# Editing an antibody against a Rieske domain

The target was a Rieske domain-containing protein from Alphaproteobacteria; such domains typically hold an iron-sulfur cluster for electron transfer. The site consisted mostly of loops, with a few strand residues.

Target sequence: MSEVWHSVCARDEVQAGAMLPIEIGDMHIAVYNVDDEYFATDNICTHGFALLTDGFLDGDSVECALHGGCFNIRTGKALCEPVDVDLRTFRTRLVDDRVEVCIDGA

Starting antibody Fv: VH: EVQLQESGAELVRPGTSVKMSCKAAGYTFEYYPHGWVKQRPGHGLEWIGDIYPLYGITNYNEKFKGKATLTADTSSSTAYMQLSSLTSEDSALYYCARINFKYAGAFDYWGQGTLVTVSA VL: DIVMTQSPASLSASVGETVTITCRASENIDGYLTWYQQKQGKSPQLLVYNADNLAEGVPSRFSGSGSGTQFSLKINSLQPEDFGSYYCQHYDGYYRTFGTGTKLEIK

Predicted starting complex, target first:
């Protein structure tokens, strides 16, 4: 009912093993493609305030370029020092070859 | 229009505390970290610390740990800074500023500053 | 801790002149250097980020350059509104260090 789905990119704009920065309003979101499954998290590292999409994606783990904090992109879980605060995650789906990200309304 | 409105000037006595505010308008407050900066004549700009309201995370300049406490209230879109155990060296103009990732984490909007005067 | 040193501490120049202000880092900071302008009695304003990118709305007479430990802000054809103080800043995503400042005065 209060769910809002945003069409953010074509599926082929994010190659397998790659990630893409997306902005929805003031929200900074990272979209990841892992083995043709799509995931989304906040795009700002919870330790050093930098964009995760400027970092490195290795399997299910994204690493911040500045201080090496890393997160599981499926769960948002902080995996290694210096990070210890989990990221928000967002549900994703494919509709007509486009990636959609779910944002709760209001 | 992006705005940061800081609280008014404070005249306070040594040994007391002061809490100042920085109210955001024109954007979604909790999605941006905010920083605090001290300016004293002859000392230029000094970074105090940053707060990321969405996660409640703070990063402090070591010099200001124990002196400054940063908090935020997302429901009122307001950042706060409390200074404790005030001395004359705390007399300064204090800015809040928004951190914008489009500019590599630079401060893209600044409040007008809160003047704190510590007088015996 | 990184120390950011600006030079000159102050300078005088006339409208129409070209000036260069420098910022030196005590260690390599790659290109993670920001410039702010503060006009007398006003809040600072962002000029340059990542050493050489102009923020939106900043006149093209401003340019930043440098990497590593040596950085410069150049102002071509000074205008009356350019006088004030200039600060560099290093930000590594976690800690911030301001430079010592440069005051630019009208001659």
């Amino acid at each position: 009912m209060s769910e809002v789905w945003h069409s953010v990119c074509a599926r082929d704009e994010v190659q397998a093993g790659a990630m893409l920065p997306i902005e929805i309003g003031d929200m900074h979101i990272a979209v990841y493609n892992v083995d043709d499954e799509y995931f989304a998290t906040d795009n700002i590292c919870t330790h050093g305030f930098a964009l995760l999409t400027d970092g490195f994606l290795d399997g299910d783990s994204v690493e911040c370029a500045l201080h090496g904090g890393c997160f599981n992109i499926r769960t948002g879980k902080a995996l290694c020092e210096p990070v210890d605060v989990d990221l928000r995650t967002f549900r994703t789906r494919l509709v007509d070859d486009r990636v959609e990200v779910c944002i709760d309304g209001a | 229009e992006v705005q940061l409105q800081e609280s008014g000037a404070e005249l306070v006595r040594p040994g007391t505390s002061v809490k100042m505010s920085c109210k955001a308008a024109g954007y979604t407050f909790e999605y941006y970290p905010h920083g605090w900066v001290k300016q004293r004549p002859g000392h230029g700009l000094e970074w105090i610390g940053d707060i990321y309201p969405l996660y409640g995370i703070t990063n402090y300049n070591e010099k200001f740990k124990g002196k400054a406490t940063l908090t935020a209230d997302t429901s009122s879109s307001t950042a706060y800074m409390q200074l404790s155990s005030l001395t004359s060296e705390d007399s300064a103009l204090y800015y809040c500023a928004r951190i914008n990732f489009k500019y590599a984490g630079a401060f893209d909007y600044w409040g007008q500053g809160t003047l704190v005067t510590v007088s015996a | 801790d990184i120390v950011m040193t600006q030079s000159p501490a102050s300078l005088s120049a006339s409208v129409g002149e070209t000036v260069t202000i420098t910022c030196r880092a005590s260690e390599n900071i790659d290109g993670y250097l920001t410039w702010y302008q503060q006009k007398q009695g006003k809040s600072p304003q962002l000029l340059v980020y990542n050493a050489d990118n102009l923020a939106e709305g900043v006149p093209s007479r401003f340019s930043g350059s440098g990497s590593g430990t040596q950085f410069s802000l150049k102002i071509n054809s000074l205008q009356p509104e350019d006088f004030g103080s200039y600060y560099c800043q290093h930000y590594d995503g976690y800690y911030r260090t301001f430079g010592t400042g440069t005051k630019l005065e009208i001659k």

Numbering runs sequentially along each chain, not by an antibody scheme. None of these antibodies was made or assayed, so every structure and binding effect is a prediction.

The site spanned target D26 to H28, D42, I44 to L51, L66, H67 and V85 to R88. Each variant was built on, and compared with, the best design so far, called the reference.

## Heavy P to T at position 33, heavy L to V at 54, light Y to R at 91

This variant ranked far lower, and no reliable complex emerged. Heavy P33 had rested on target F49, heavy L54 on target R88, and light Y91 had grazed F49. Polar and charged groups may suit that ring poorly, but the edits could not be separated.

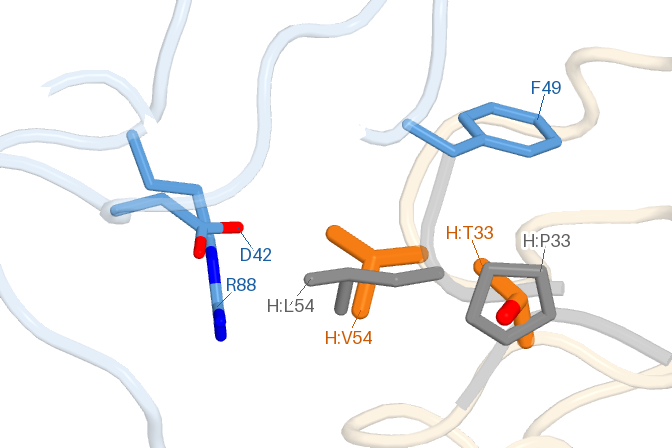
Heavy L to V at 54 and P to T at 33 near target D42, F49 and R88, with old side chains gray, new ones orange and target residues blue. Each close-up shows one of several predicted models, with close polar atoms joined by dashes; the text goes by what most predictions agree on, which may be fewer bonds.

## Heavy A to L at position 104

Leucine in CDR-H3 left predicted affinity about the same. Neither side chain touched the target consistently. Heavy F101 gained packing on target H28, without evident benefit.

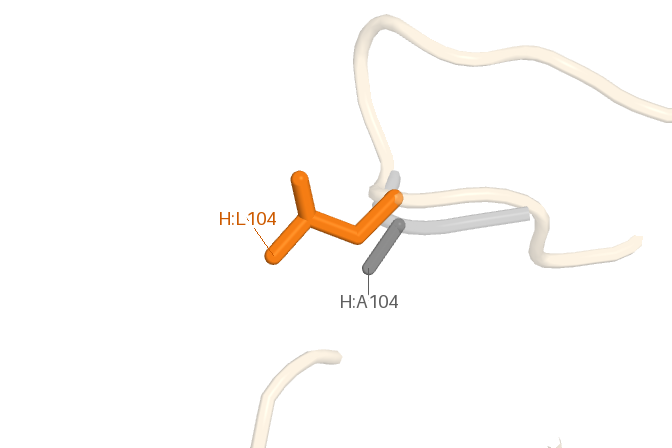
Heavy A to L at 104, with no target residue close enough to draw.

## Heavy Y to M at position 27, Y to K at 52, Y to Q at 55

Predicted affinity decreased sharply, and the binding mode became uncertain. Heavy Y27 had only brushed target D26, but Y52 had covered target I44 and F49. Heavy Y55 had hydrogen-bonded to target D42 and the R88 backbone while packing on T46, V85, L87 and R88. Losing these two CDR-H2 rings plausibly mattered most.

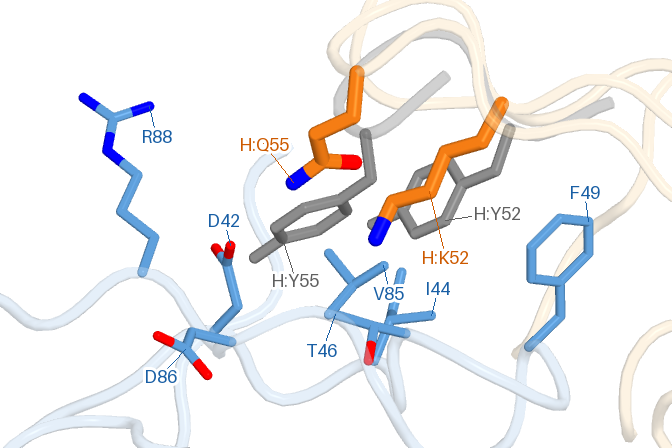
Heavy Y to Q at 55 and Y to K at 52 near target D42, I44, F49 and R88.

## Heavy Y to F at position 55

With phenylalanine, the ranking hardly moved. Removing the hydroxyl cost both hydrogen bonds, and the ring now packed on target D42 and T46. Heavy N59 lost its bond to the target H47 backbone, while F101 gained contact with H28. The lost bonds were apparently dispensable here.

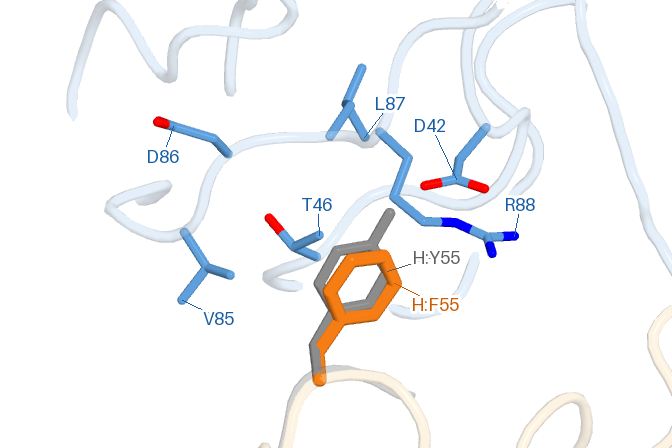
Heavy Y to F at 55 beside target D42, T46 and V85 to R88.

## Heavy Y to K at position 52

Lysine alone was predicted to bind far more weakly, with no dependable placement on the target. The tyrosine had lain against target I44 and F49, a hydrophobic surface where a flexible, charged chain is probably a poor substitute. This edit could by itself explain the earlier triple variant containing it.

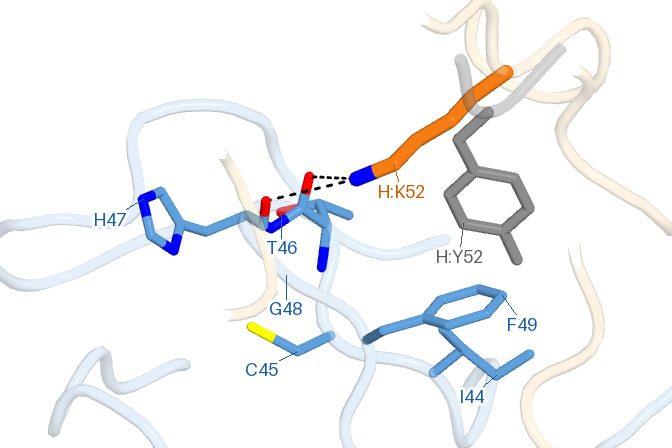
Heavy Y to K at 52 beside target I44 to F49.

## Light Y to T at position 94

This CDR-L3 edit ranked level with the reference. Tyrosine had packed on target H47 and H67; the shorter threonine reached only H47, and heavy N59 lost its bond to that residue's backbone. A ring spanning both histidines seemed optional.

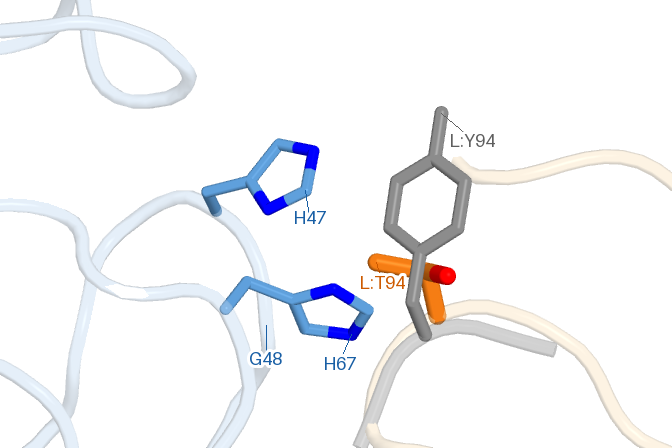
Light Y to T at 94 near target H47, G48 and H67.

## Heavy Y to F at position 31, heavy Y to V at 55, light Y to R at 32

The variant ranked lower, and its pose was unresolved. Heavy Y31 had packed on target D26 and M27, and light Y32 on target L66. Shrinking heavy 55 or putting charge beside that leucine might have hurt, but neither was isolated.

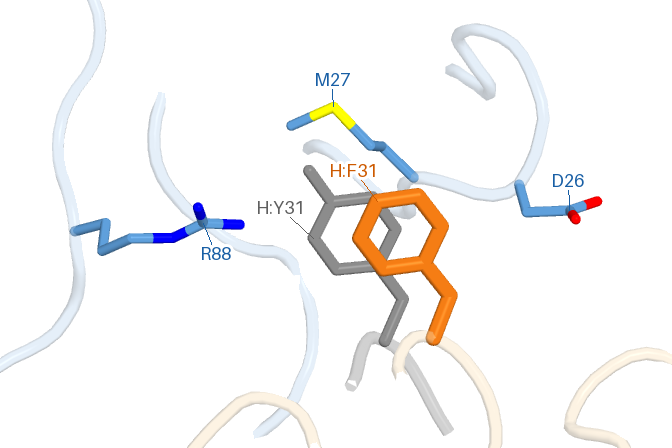
Heavy Y to F at 31 with target D26, M27 and R88.

## Heavy T to S at position 28

Serine in CDR-H1 was predicted to bind more tightly and entered the reference. Like threonine, it packed on target D26 and hydrogen-bonded to it through both backbone and side chain. A small hydroxyl suits an aspartate, but the unchanged contacts did not explain the gain.

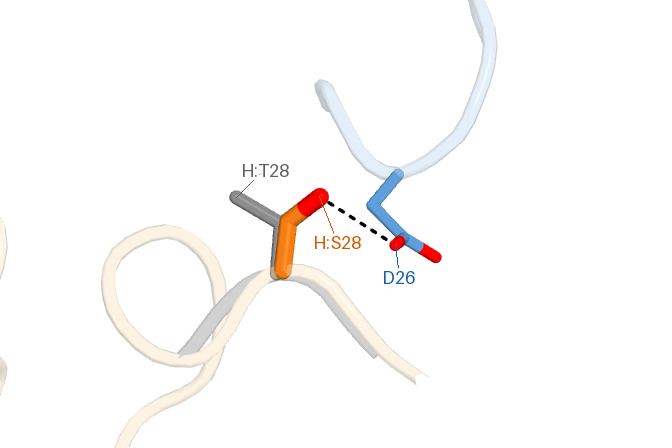
Heavy T to S at 28 beside target D26.

## Heavy I to R at position 57

The modelled interface deteriorated severely. Isoleucine had packed on target T46, F49 and V85. Arginine kept F49, bonded to the T46 backbone and formed a salt bridge with target D84. However, heavy Y55 lost its hold on target R88, and N59 its bond to H47. The long side chain probably disturbed its CDR-H2 neighbours more than the new bonds could repay.

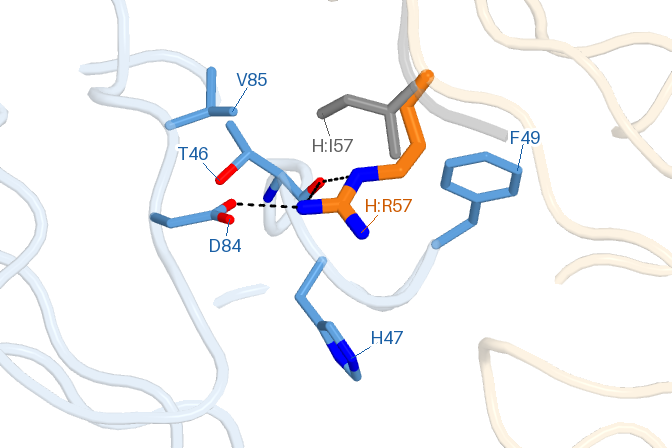
Heavy I to R at 57 near target T46, F49, D84 and V85.

## Heavy A to L at position 104, with heavy S28

In this background, leucine decreased predicted affinity. Unlike alanine, it grazed target D54, and heavy F101 again reached H28. Heavy Y55 lost packing on target D42, while heavy N59 and light Y91 lost contacts with F49. The bulk may have shifted the fit, showing how an edit's effect can depend on its background.

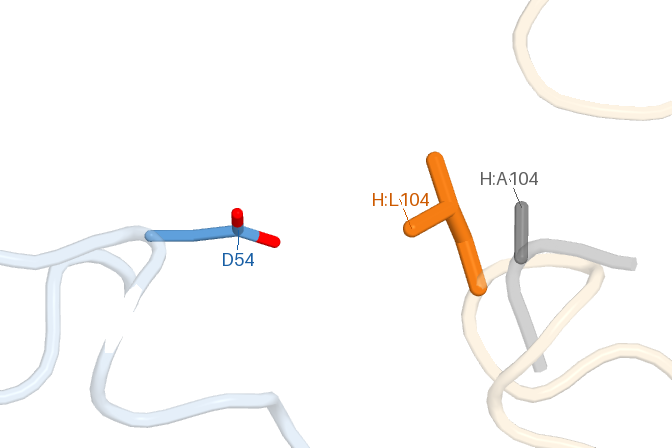
Heavy A to L at 104 near target D54.

## Heavy Y to M at position 55

Methionine was predicted to bind more weakly. Tyrosine's hydrogen bonds and broad packing gave way to glancing contact with target D42, T46, V85 and D86. Since phenylalanine had been tolerated, the flat ring probably mattered more than the hydroxyl.

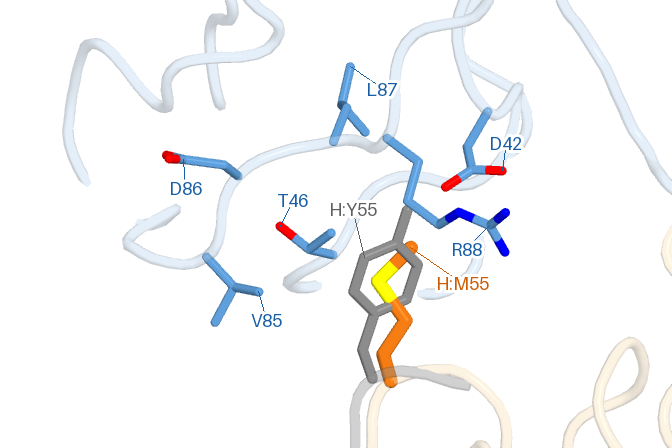
Heavy Y to M at 55 beside target D42, T46 and V85 to R88.

## Light G to T at position 93

The modelled interface improved, and this CDR-L3 edit was carried forward. Glycine had offered only a backbone-to-backbone hydrogen bond with target F49. Threonine preserved it and added packing on target A50 and L66, apparently filling spare room between these nonpolar residues.

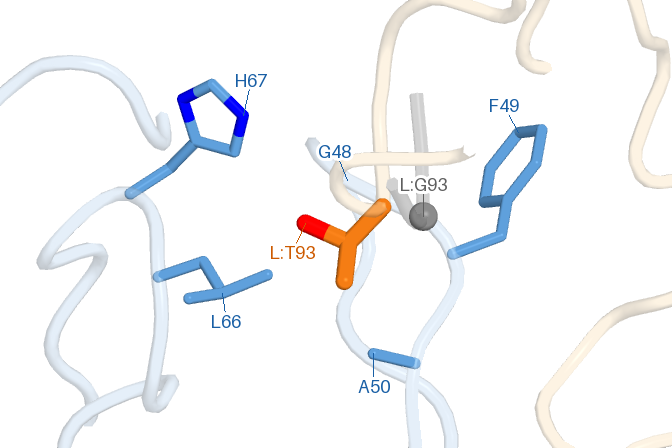
Light G to T at 93 near target F49, A50 and L66.

## Heavy Y to R at position 27, Y to M at 31, F to D at 101

Together these ranked far lower and yielded no trustworthy pose. Heavy Y27 had skimmed target D26, while Y31 had packed on D26 and M27 and bonded through its backbone to H28. Heavy F101 had covered target I44, F49, A50 and L51. Placing a carboxylate on that hydrophobic patch was a likely cause, though never tried alone.

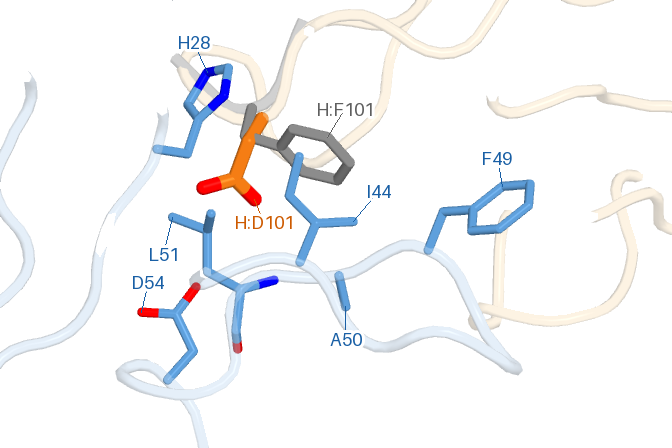
Heavy F to D at 101, laid onto the reference pose, near target I44, F49, A50 and L51.

## Heavy Y to R at position 32

Predicted affinity decreased with arginine. Tyrosine had hydrogen-bonded to target D26 and packed on D26 and H28; arginine made only a salt bridge with D26. Heavy S28 and Y31 each lost a hydrogen bond, and F101 traded target A50 for H28. Charge pairing seemed a poor replacement for a ring that supported its neighbours.

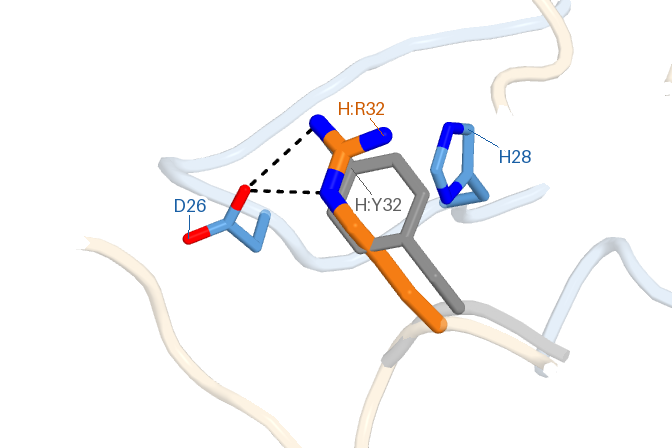
Heavy Y to R at 32 beside target D26 and H28.

## Heavy Y to W at position 32, heavy I to A at 57, light Y to F at 94

This combination ranked higher and became the reference. Heavy W32 kept the tyrosine's hydrogen bond and packing, offering a larger ring with an NH donor. Heavy A57 retained only target F49, while heavy P33 gained packing on I44. Light F94 kept target H47 and H67 but lost G48. Better coverage or less crowding might have helped; no single edit could be credited.

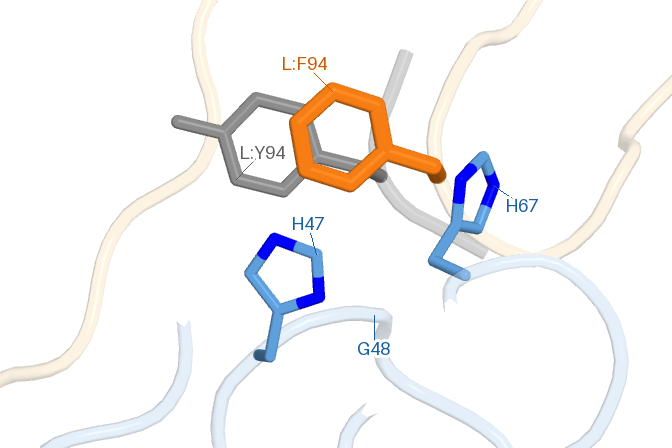
Light Y to F at 94 near target H47, G48 and H67.

## Light F to Y at position 94

Restoring tyrosine left predicted affinity essentially unchanged, so phenylalanine stayed. Both rings packed on target H47 and H67. The preceding gain therefore probably came from heavy W32, heavy A57 or both.

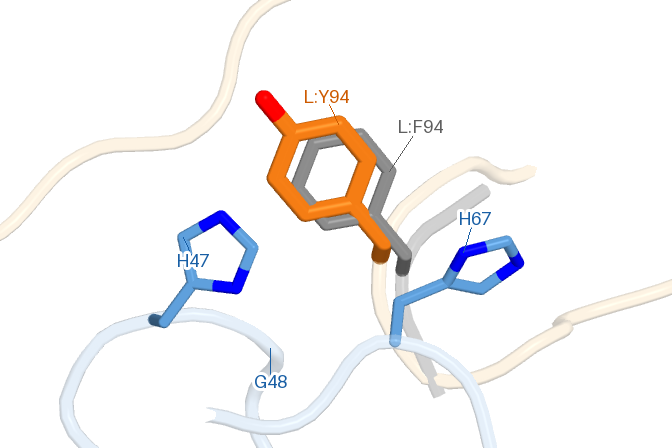
Light F to Y at 94 near target H47, G48 and H67.

## Heavy W to F at position 32, heavy F to M at 101, light T to G at 93

The modelled interface deteriorated. Heavy F32 lost the hydrogen bond to target D26 and packing on H28, and light G93 gave up target A50 and L66. Heavy M101 kept the phenylalanine's hydrophobic partners. Heavy Y31 and Y55 also lost contacts, and neither a new salt bridge from heavy K102 to target E23 nor light F94 reaching G48 compensated. The decline fitted undoing T93, although all three edits could have contributed.

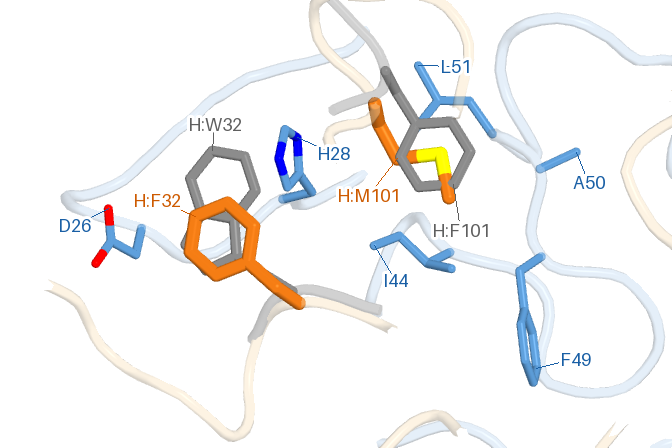
Heavy F to M at 101 and W to F at 32 near target D26, H28, I44, F49 and L51.

## What this target wants from a binder

The best design carried heavy S28, W32 and A57 with light T93 and F94. It ranked far higher than the start and had a confidently modelled interface.

Final sequence: VH: EVQLQESGAELVRPGTSVKMSCKAAGYSFEYWPHGWVKQRPGHGLEWIGDIYPLYGATNYNEKFKGKATLTADTSSSTAYMQLSSLTSEDSALYYCARINFKYAGAFDYWGQGTLVTVSA VL: DIVMTQSPASLSASVGETVTITCRASENIDGYLTWYQQKQGKSPQLLVYNADNLAEGVPSRFSGSGSGTQFSLKINSLQPEDFGSYYCQHYDTFYRTFGTGTKLEIK

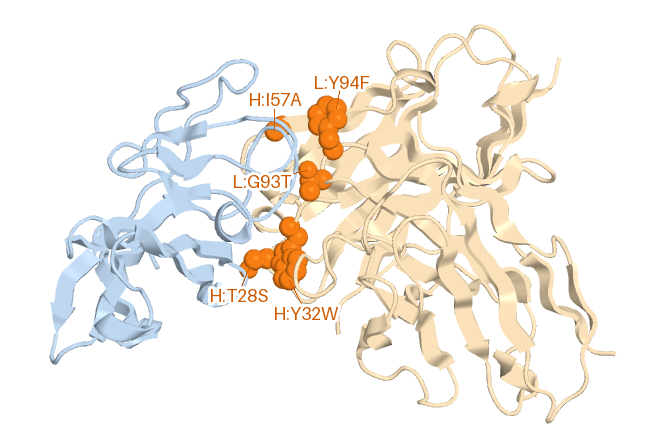
The final complex, with the target pale blue, the binder pale orange and side chains differing from the start as orange spheres.

The predictions favored hydrophobic cover around target I44 and F49, supplied by heavy P33, Y52 and F101. They also favored an aromatic ring at heavy 55 against target D42 and T46, and an uncharged residue at heavy 57. Target D26 was best served by serine at heavy 28 and, apparently, a hydrogen-bonding aromatic at heavy 32. Threonine at light 93 added packing on target A50 and L66 while keeping the backbone bond to F49, whereas light 94 tolerated Y, F or T.

The predictions argued against lysine at heavy 52, arginine at heavy 32 or 57, methionine at heavy 55 and extra bulk at heavy 104. Every variant with a new salt bridge ranked lower, so preserving packing and neighbouring hydrogen bonds appeared more useful than chasing the target's acidic residues.